The target was the exodeoxyribonuclease VII large subunit from an unclassified member of the Methylococcaceae, possibly a single domain of it.

Target sequence: MHHKLHHQQNRLAVKAAELWQHNPVITIHSYQQRQRYLSNRLVLAIDQQLKQLMQRLTASSQTLHAVSPLATLNRGYALTIEPCSGQIIRSTAQLKVGDVLETRLAQGSFTNEVKSINVP

Starting minibinder sequence: SLEETVKELEPIVKIVEGTPIGQIVKNIYDNAKKFLSLVKRNEKALDESEEALKAGDEEGAIKSLDEAVDIDDEMLDTARDILADILILQNQ

Co-folded model of the target and the binder:
Amino acid sequence: MHHKLHHQQNRLAVKAAELWQHNPVITIHSYQQRQRYLSNRLVLAIDQQLKQLMQRLTASSQTLHAVSPLATLNRGYALTIEPCSGQIIRSTAQLKVGDVLETRLAQGSFTNEVKSINVP
Amino acid sequence: SLEETVKELEPIVKIVEGTPIGQIVKNIYDNAKKFLSLVKRNEKALDESEEALKAGDEEGAIKSLDEAVDIDDEMLDTARDILADILILQNQ
């Protein structure tokens, strides 16, 4: 009789202690889980915004290239040139995979190779 | 959406204040607000560049694109700081 009652009292005391002891820890874990969820959403939202704004920047830069190649170079944009002819590349229709091109910046230049072509 | 996520972070910052993660979460929130403001400024600069190109205003387009590039650099730096803090937080 005493053993059963003592066992039931111990189970209740352990349960009560777990509830009181874990209340602040459970709250912290819940906010940590919510924080991790919001952090993942934040990374995805940042990535999406960067992609969208970079695509818009690229599109406007390409339009400016069409009307003012010299102004593009002076503003730190790039000018892509076929190295043998000096022809300015303005369209993917001028390119083939494997073409070696020169990209000129306001200061300096480098060579690059066409790896893939994406039609807009 | 970015704006909604930033808003939902605000109460978390207050709740975790004074805990081991409190300062890191605050830094993430502050930089996320900065990133959101930079997004809005960059959208404005891009809108202005697009309008200038339509109007044939080459000088205006160059000026607005230069601003958009500068803002984009700031956005990348801010995003890098956010990601670094998130990685630190995930190792806690």

All structures and binding effects described here were predicted by computer, and none was measured.

## Trial 1: E4R+L65F+V69M

In the binder's first helix, E4 only grazed target R41. In its third, L65 lay against target S60 and L64, and V69 against target L57. Introducing E4R+L65F+V69M left predicted affinity essentially unchanged, so the starting sequence remained the best design so far.

R4 stayed peripheral. F65 added contacts with target L57, S61 and Y77, and M69 also reached Y77. However, binder L46, L53 and I62 each lost a contact, suggesting that the larger side chains redistributed the packing without improving it.

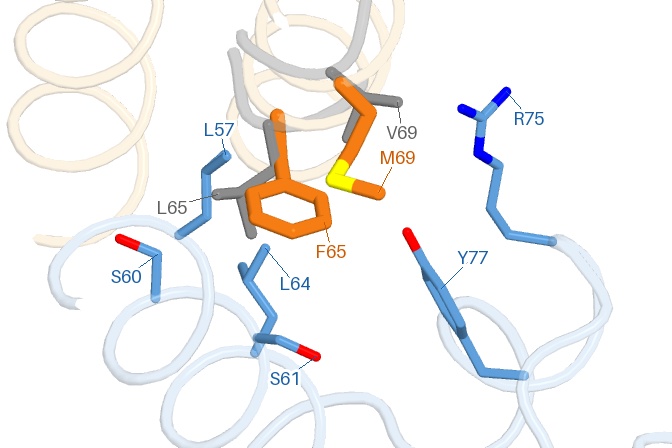
L65F and V69M near target L57, S60, S61, L64, R75 and Y77, with old side chains in gray, new ones in orange and target residues in blue. Only one of the repeated predictions is pictured each time, with dashes for its possible hydrogen bonds; the text goes by what most predictions agree on, which may be fewer bonds.

## Trial 2: S1W+V39Y+L65W

The binder's terminal S1 brushed target R41 and A45. V39, in the second helix, met target Q49 and L53, while L65 met target S60 and L64. The predicted effect of S1W+V39Y+L65W on binding was detrimental, and the mutations were discarded.

W1 rested on target R41, L44 and A45 and hydrogen-bonded to Q48. Y39 added a hydrogen bond to target Q49, and W65 extended to target S61, T72, R75 and Y77. As in the first trial, binder L46 and L53 each lost a contact. The added bulk may have disturbed the fit between helices, though no single mutation could be blamed.

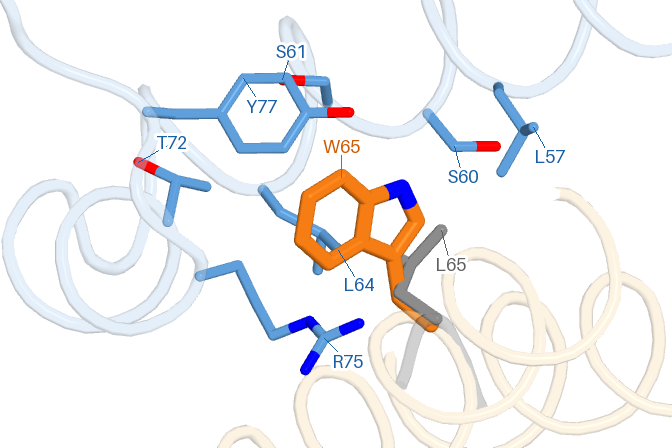
L65W near target L57, S60, S61, L64, T72, R75 and Y77.

## Trial 3: E43S

Binder E43, in the second helix, made only glancing contact with target Q49, L53 and R56. With E43S, modelled binding stayed level with the best design so far, and the mutation was not retained.

S43 formed a hydrogen bond to target R56. That arginine already had salt bridges with binder D47 and E50, so another polar partner may have offered little.

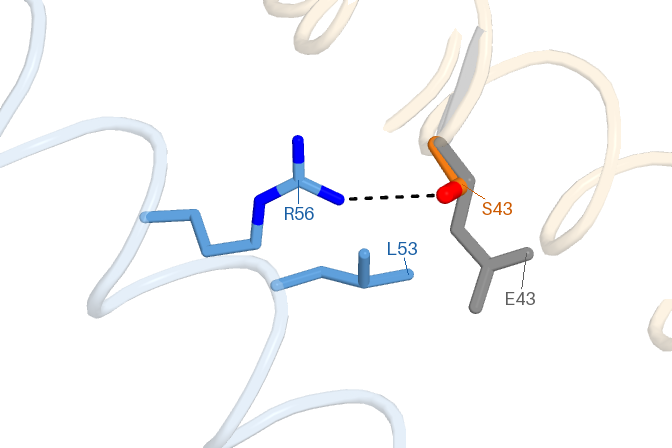
E43S near target L53 and R56, with the old binder overlaid on the new pose.

## Trial 4: F35Q

Binder F35, in the second helix, sat against target I46 and L50. The F35Q variant was predicted to bind less well and was dropped.

The glutamine still touched target I46 but no longer L50, and binder L2 lost target A45. A polar amide was probably a poor substitute for a phenyl ring against two aliphatic side chains.

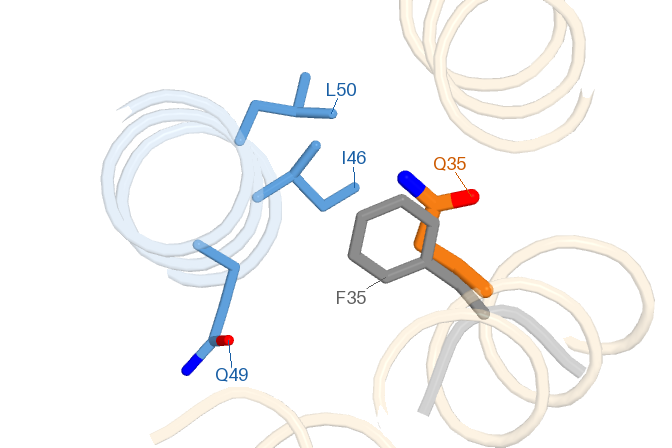
F35Q near target I46, Q49 and L50.

## Trial 5: L46I+I62E+A79Y

Binder L46, in the second helix, contacted target L53, R56 and L57. In the third helix, I62 contacted target L64 and A71, and A79 lightly touched target I46 and L50. The affinity of L46I+I62E+A79Y was estimated to be close to that of the best design so far, which stayed in place.

The binder, however, adopted a different pose. I46 now faced target Q35 and R36, Y79 lay on target L42, A45 and I46, and E62 had no stable partner. The tie therefore did not show that the original interface tolerated these mutations.

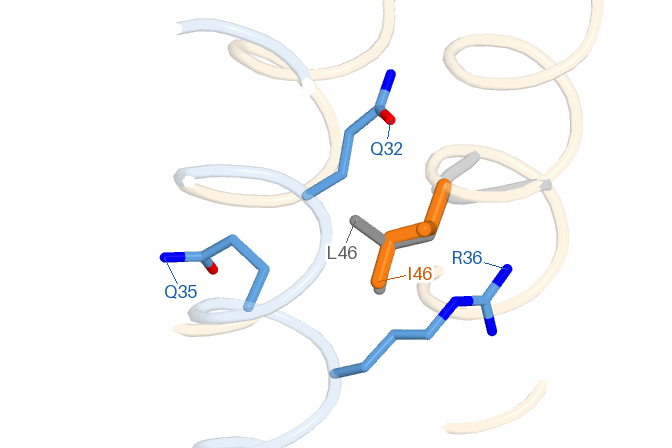
L46I near target Q32, Q35 and R36, with the old binder overlaid on the new pose.

## Trial 6: L46P

Binder L46 bridged two target leucines, L53 and L57, and also touched R56. Introducing L46P sharply decreased predicted affinity, and the leucine was kept.

The pose changed, leaving P46 with a backbone hydrogen bond to target Q32. Proline lacks the amide hydrogen needed within a helix, so it probably strained the second helix as well as removing the leucine's packing.

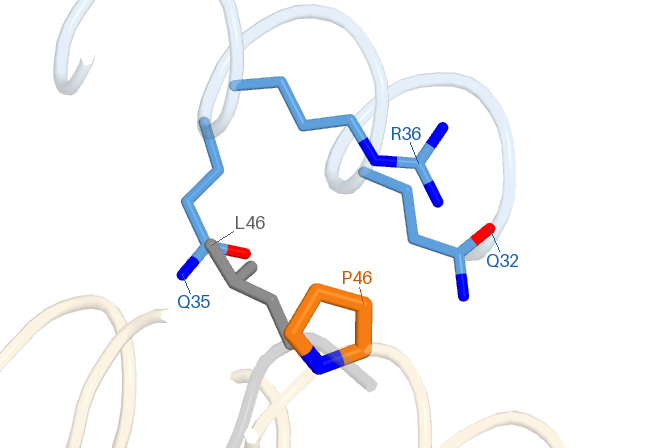
L46P near target Q32, Q35 and R36, with the old binder overlaid on the new pose.

## Trial 7: A32V+D66E+M75I

Binder A32, in the second helix, touched target L42. In the third helix, D66 formed a salt bridge with target R75, and M75 lay across target L50 and L53. The computed effect of A32V+D66E+M75I on binding was strongly detrimental, and the set was rejected.

V32 still met target L42, but E66 touched target R75 without a salt bridge, and I75 no longer reached target L50. Binder L46, L53 and I82 also lost contacts, while I86 gained one. Valine and isoleucine branch close to the backbone and may have fitted poorly between the helices, but the three effects could not be separated.

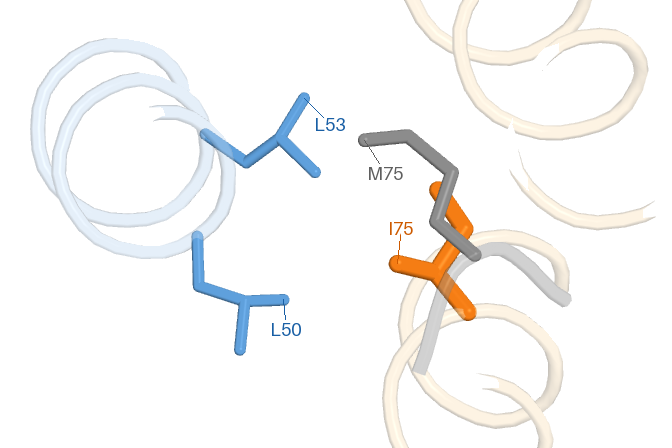
M75I near target L50 and L53.

## Trial 8: L46M

This mutation exchanged the branched binder L46, nestled against target L53, R56 and L57, for a flexible, unbranched side chain. Relative to the best design so far, predicted binding deteriorated, and L46M was set aside.

M46 kept target R56 and L57 but missed L53. Binder L53 also lost target S60, and binder I62 lost target A71. Hydrophobicity alone was apparently insufficient here, and leucine's shape seemed to matter.

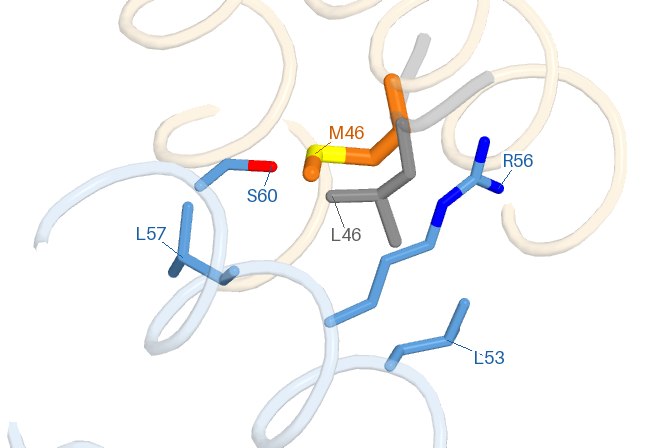
L46M near target L53, R56, L57 and S60.

## Trial 9: L46W

Here a bulky indole replaced binder L46 at its site beside target L53, R56 and L57. The L46W variant was predicted to bind far worse and was dropped.

No reliable binding arrangement emerged, so contacts could not be assigned to W46. The simplest inference was that tryptophan was too large for the space leucine had filled.

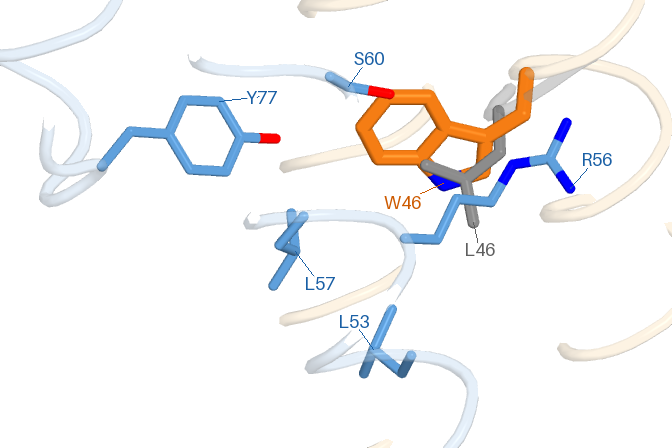
L46W near target L53, R56, L57, S60 and Y77.

## Trial 10: I12L

Binder I12, in the first helix, rested against target R34. The affinity of the I12L variant was estimated to be higher than that of the starting sequence, and it became the best design so far.

L12 leaned on target Q35 instead. This exchange of partners did not by itself explain the gain. Leucine generally suits helices better than isoleucine, and moving the branch away from the backbone may have eased packing.

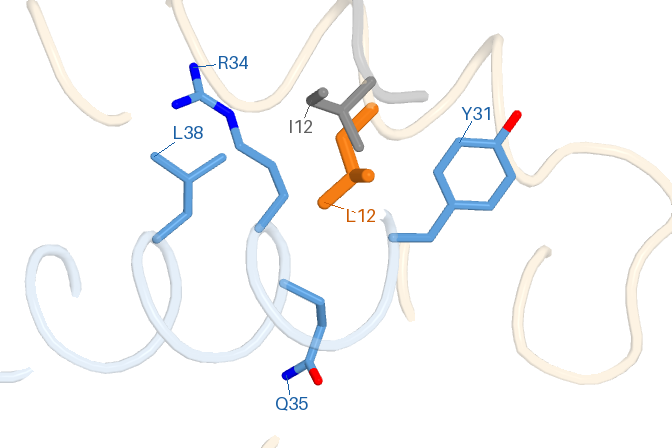
I12L near target Y31, R34, Q35 and L38.

## Trial 11: E8D

In the I12L design, E8 of the first helix formed salt bridges with target R34 and R41 and touched target L38. Introducing E8D made little difference to predicted affinity, and it was not carried forward.

The shorter D8 retained target L38 and the bridge to R41 but lost the bridge to R34, which therefore appeared dispensable.

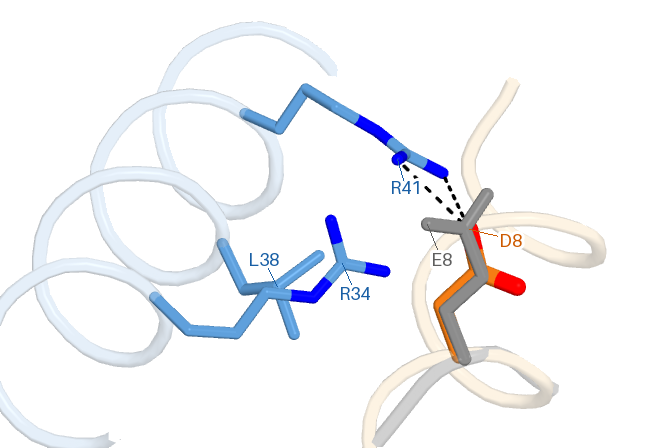
E8D near target R34, L38 and R41.

## Trial 12: F35Y+E43G+I86F

Binder F35 covered target I46 and L50, E43 skirted target Q49, L53 and R56, and I86, late in the third helix, met target S39. The predicted effect of F35Y+E43G+I86F on binding was severely detrimental, so the I12L design stood.

The binder took up another pose. Y35 touched target L42 and I46 and hydrogen-bonded to the L42 backbone, F86 moved to target Q49 and L53, and G43 lay near target R36. Losing target L50 echoed F35Q, but the helix-weakening glycine or the bulkier F86 could equally have been responsible.

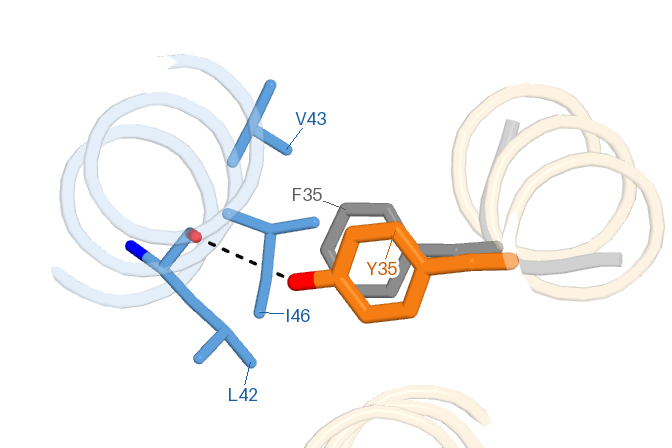
F35Y near target L42, V43 and I46, with the old binder overlaid on the new pose.

## Trial 13: E8D+I15M+E43A

Binder E8 contacted target R34, L38 and R41, I15 of the first helix lay on target Y31, and E43 was marginal to the interface. With E8D+I15M+E43A, modelled binding stayed about the same, and none of the mutations was adopted.

D8 again kept only the salt bridge to target R41. M15 preserved the Y31 contact, A43 remained marginal, and binder L12 gained target L38. These positions seemed tolerant of modest changes.

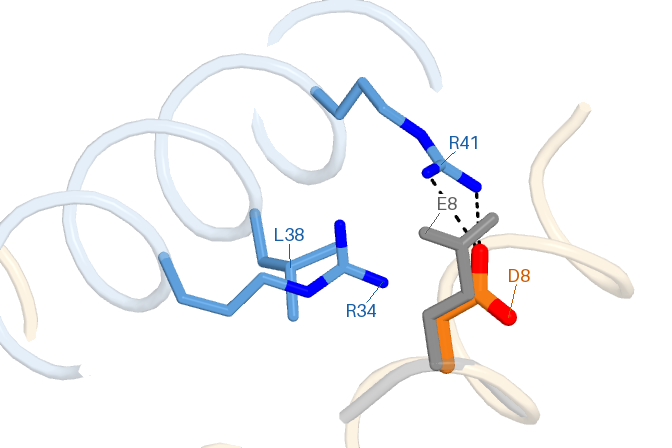
E8D near target R34, L38 and R41, with the old binder overlaid on the new pose.

## Trial 14: L2A+E43D+Q90M

Binder L2, at the start of the first helix, touched target A45 and Q49. E43 grazed target Q49, L53 and R56, and Q90, near the binder's C-terminus, grazed target N40. The L2A+E43D+Q90M variant brought no clear predicted gain or loss and was passed over.

The pose differed, with A2 against target D47, M90 against target R56, and D43 near target R36. As in trial 5, a similar result came from another arrangement and revealed little about the original contacts.

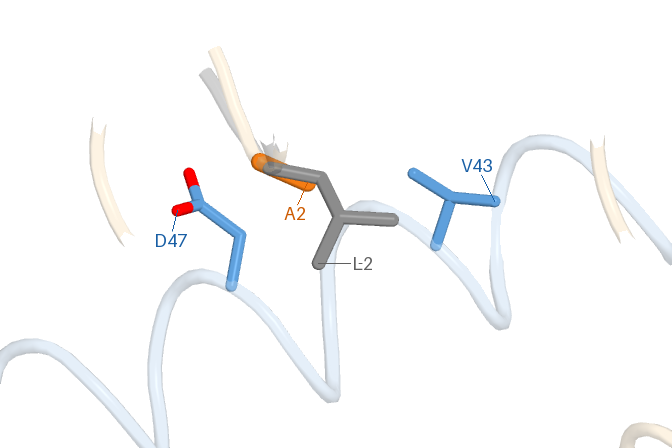
L2A near target V43 and D47, with the old binder overlaid on the new pose.

## Trial 15: L89V

Binder L89, near the end of the third helix, lay against target Q35. The affinity of L89V was estimated to be close to that of the best design so far, which was retained.

V89 made the same contact, suggesting that a smaller nonpolar side chain sufficed at this edge of the interface.

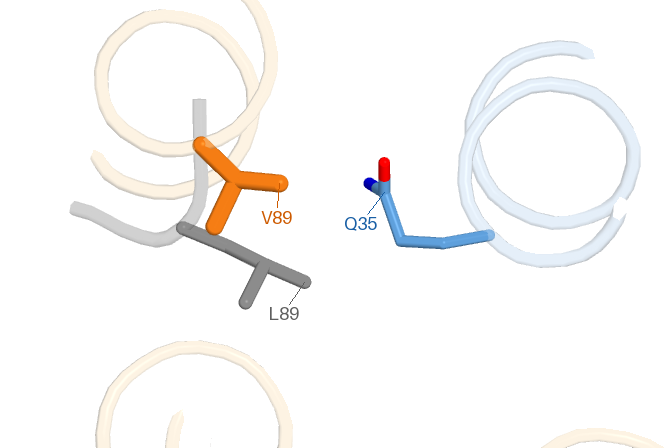
L89V near target Q35.

## Trial 16: E43S+I62K+Q90N

Binder I62 contacted target L64, A71 and R75, while E43 and Q90 only brushed the target, near R56 and N40 respectively. Introducing E43S+I62K+Q90N increased predicted affinity, and all three mutations joined I12L in the best design so far.

S43 hydrogen-bonded to target R56, N90 lightly touched target Q35 and R36, and K62 kept only target L64, which binder E58 and A61 now also met. The salt bridge to target R75 passed from binder D66 to D73, and binder L83 lost target V43. Since E43S alone had been neutral in the starting sequence, repacking around position 62 was a plausible contributor, but no variant isolated the cause.

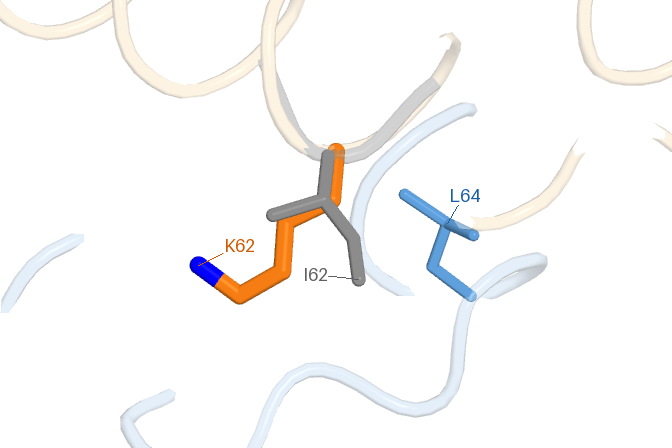
I62K near target L64, with the old binder overlaid on the new pose.

## The final design and what the predictions favored

The best design overall carried I12L+E43S+I62K+Q90N. It had a confidently modelled interface and was predicted to bind better than the starting sequence.

Final sequence: SLEETVKELEPLVKIVEGTPIGQIVKNIYDNAKKFLSLVKRNSKALDESEEALKAGDEEGAKKSLDEAVDIDDEMLDTARDILADILILNNQ

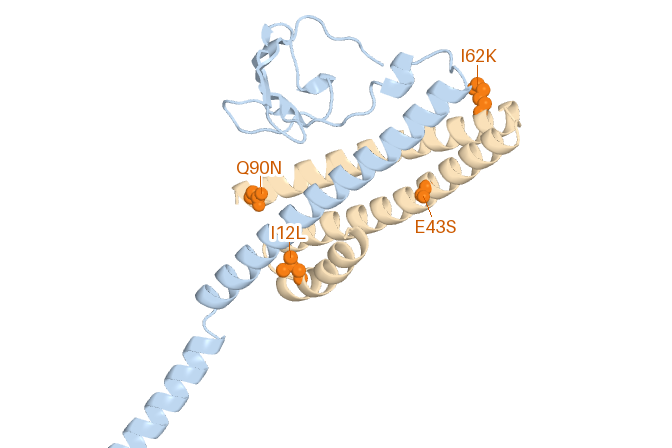
The final complex, with the target in pale blue, the binder in pale orange and the side chains that differ from the start as orange spheres.

The predictions favored close nonpolar packing along the target's helical stripe of L38, L42, I46, L50, L53, L57 and L64. The clearest binder preferences were leucine at 46, against target L53 and L57, phenylalanine over glutamine at 35, against target I46 and L50, and leucine over isoleucine at 12. Binder L9, L53, L65, M75, L76 and I82 completed this packing. In the final model, the third helix also reached target Y77, L79 and I88, although those contacts were not tested individually.

Acidic binder residues complemented the target's arginines: E8 with R41, D47 and E50 with R56, and D73 with R75. Binder position 8 accepted either acid, and positions 15, 43 and 89 tolerated modest changes.

The predictions disfavored proline, tryptophan and methionine at binder position 46 and glutamine at 35. They also disfavored the combinations containing V32, E66 and I75, or Y35, G43 and F86. Variants with larger aromatic residues at 65 brought no predicted benefit, suggesting that preserving the fit between helices mattered more than adding contacts.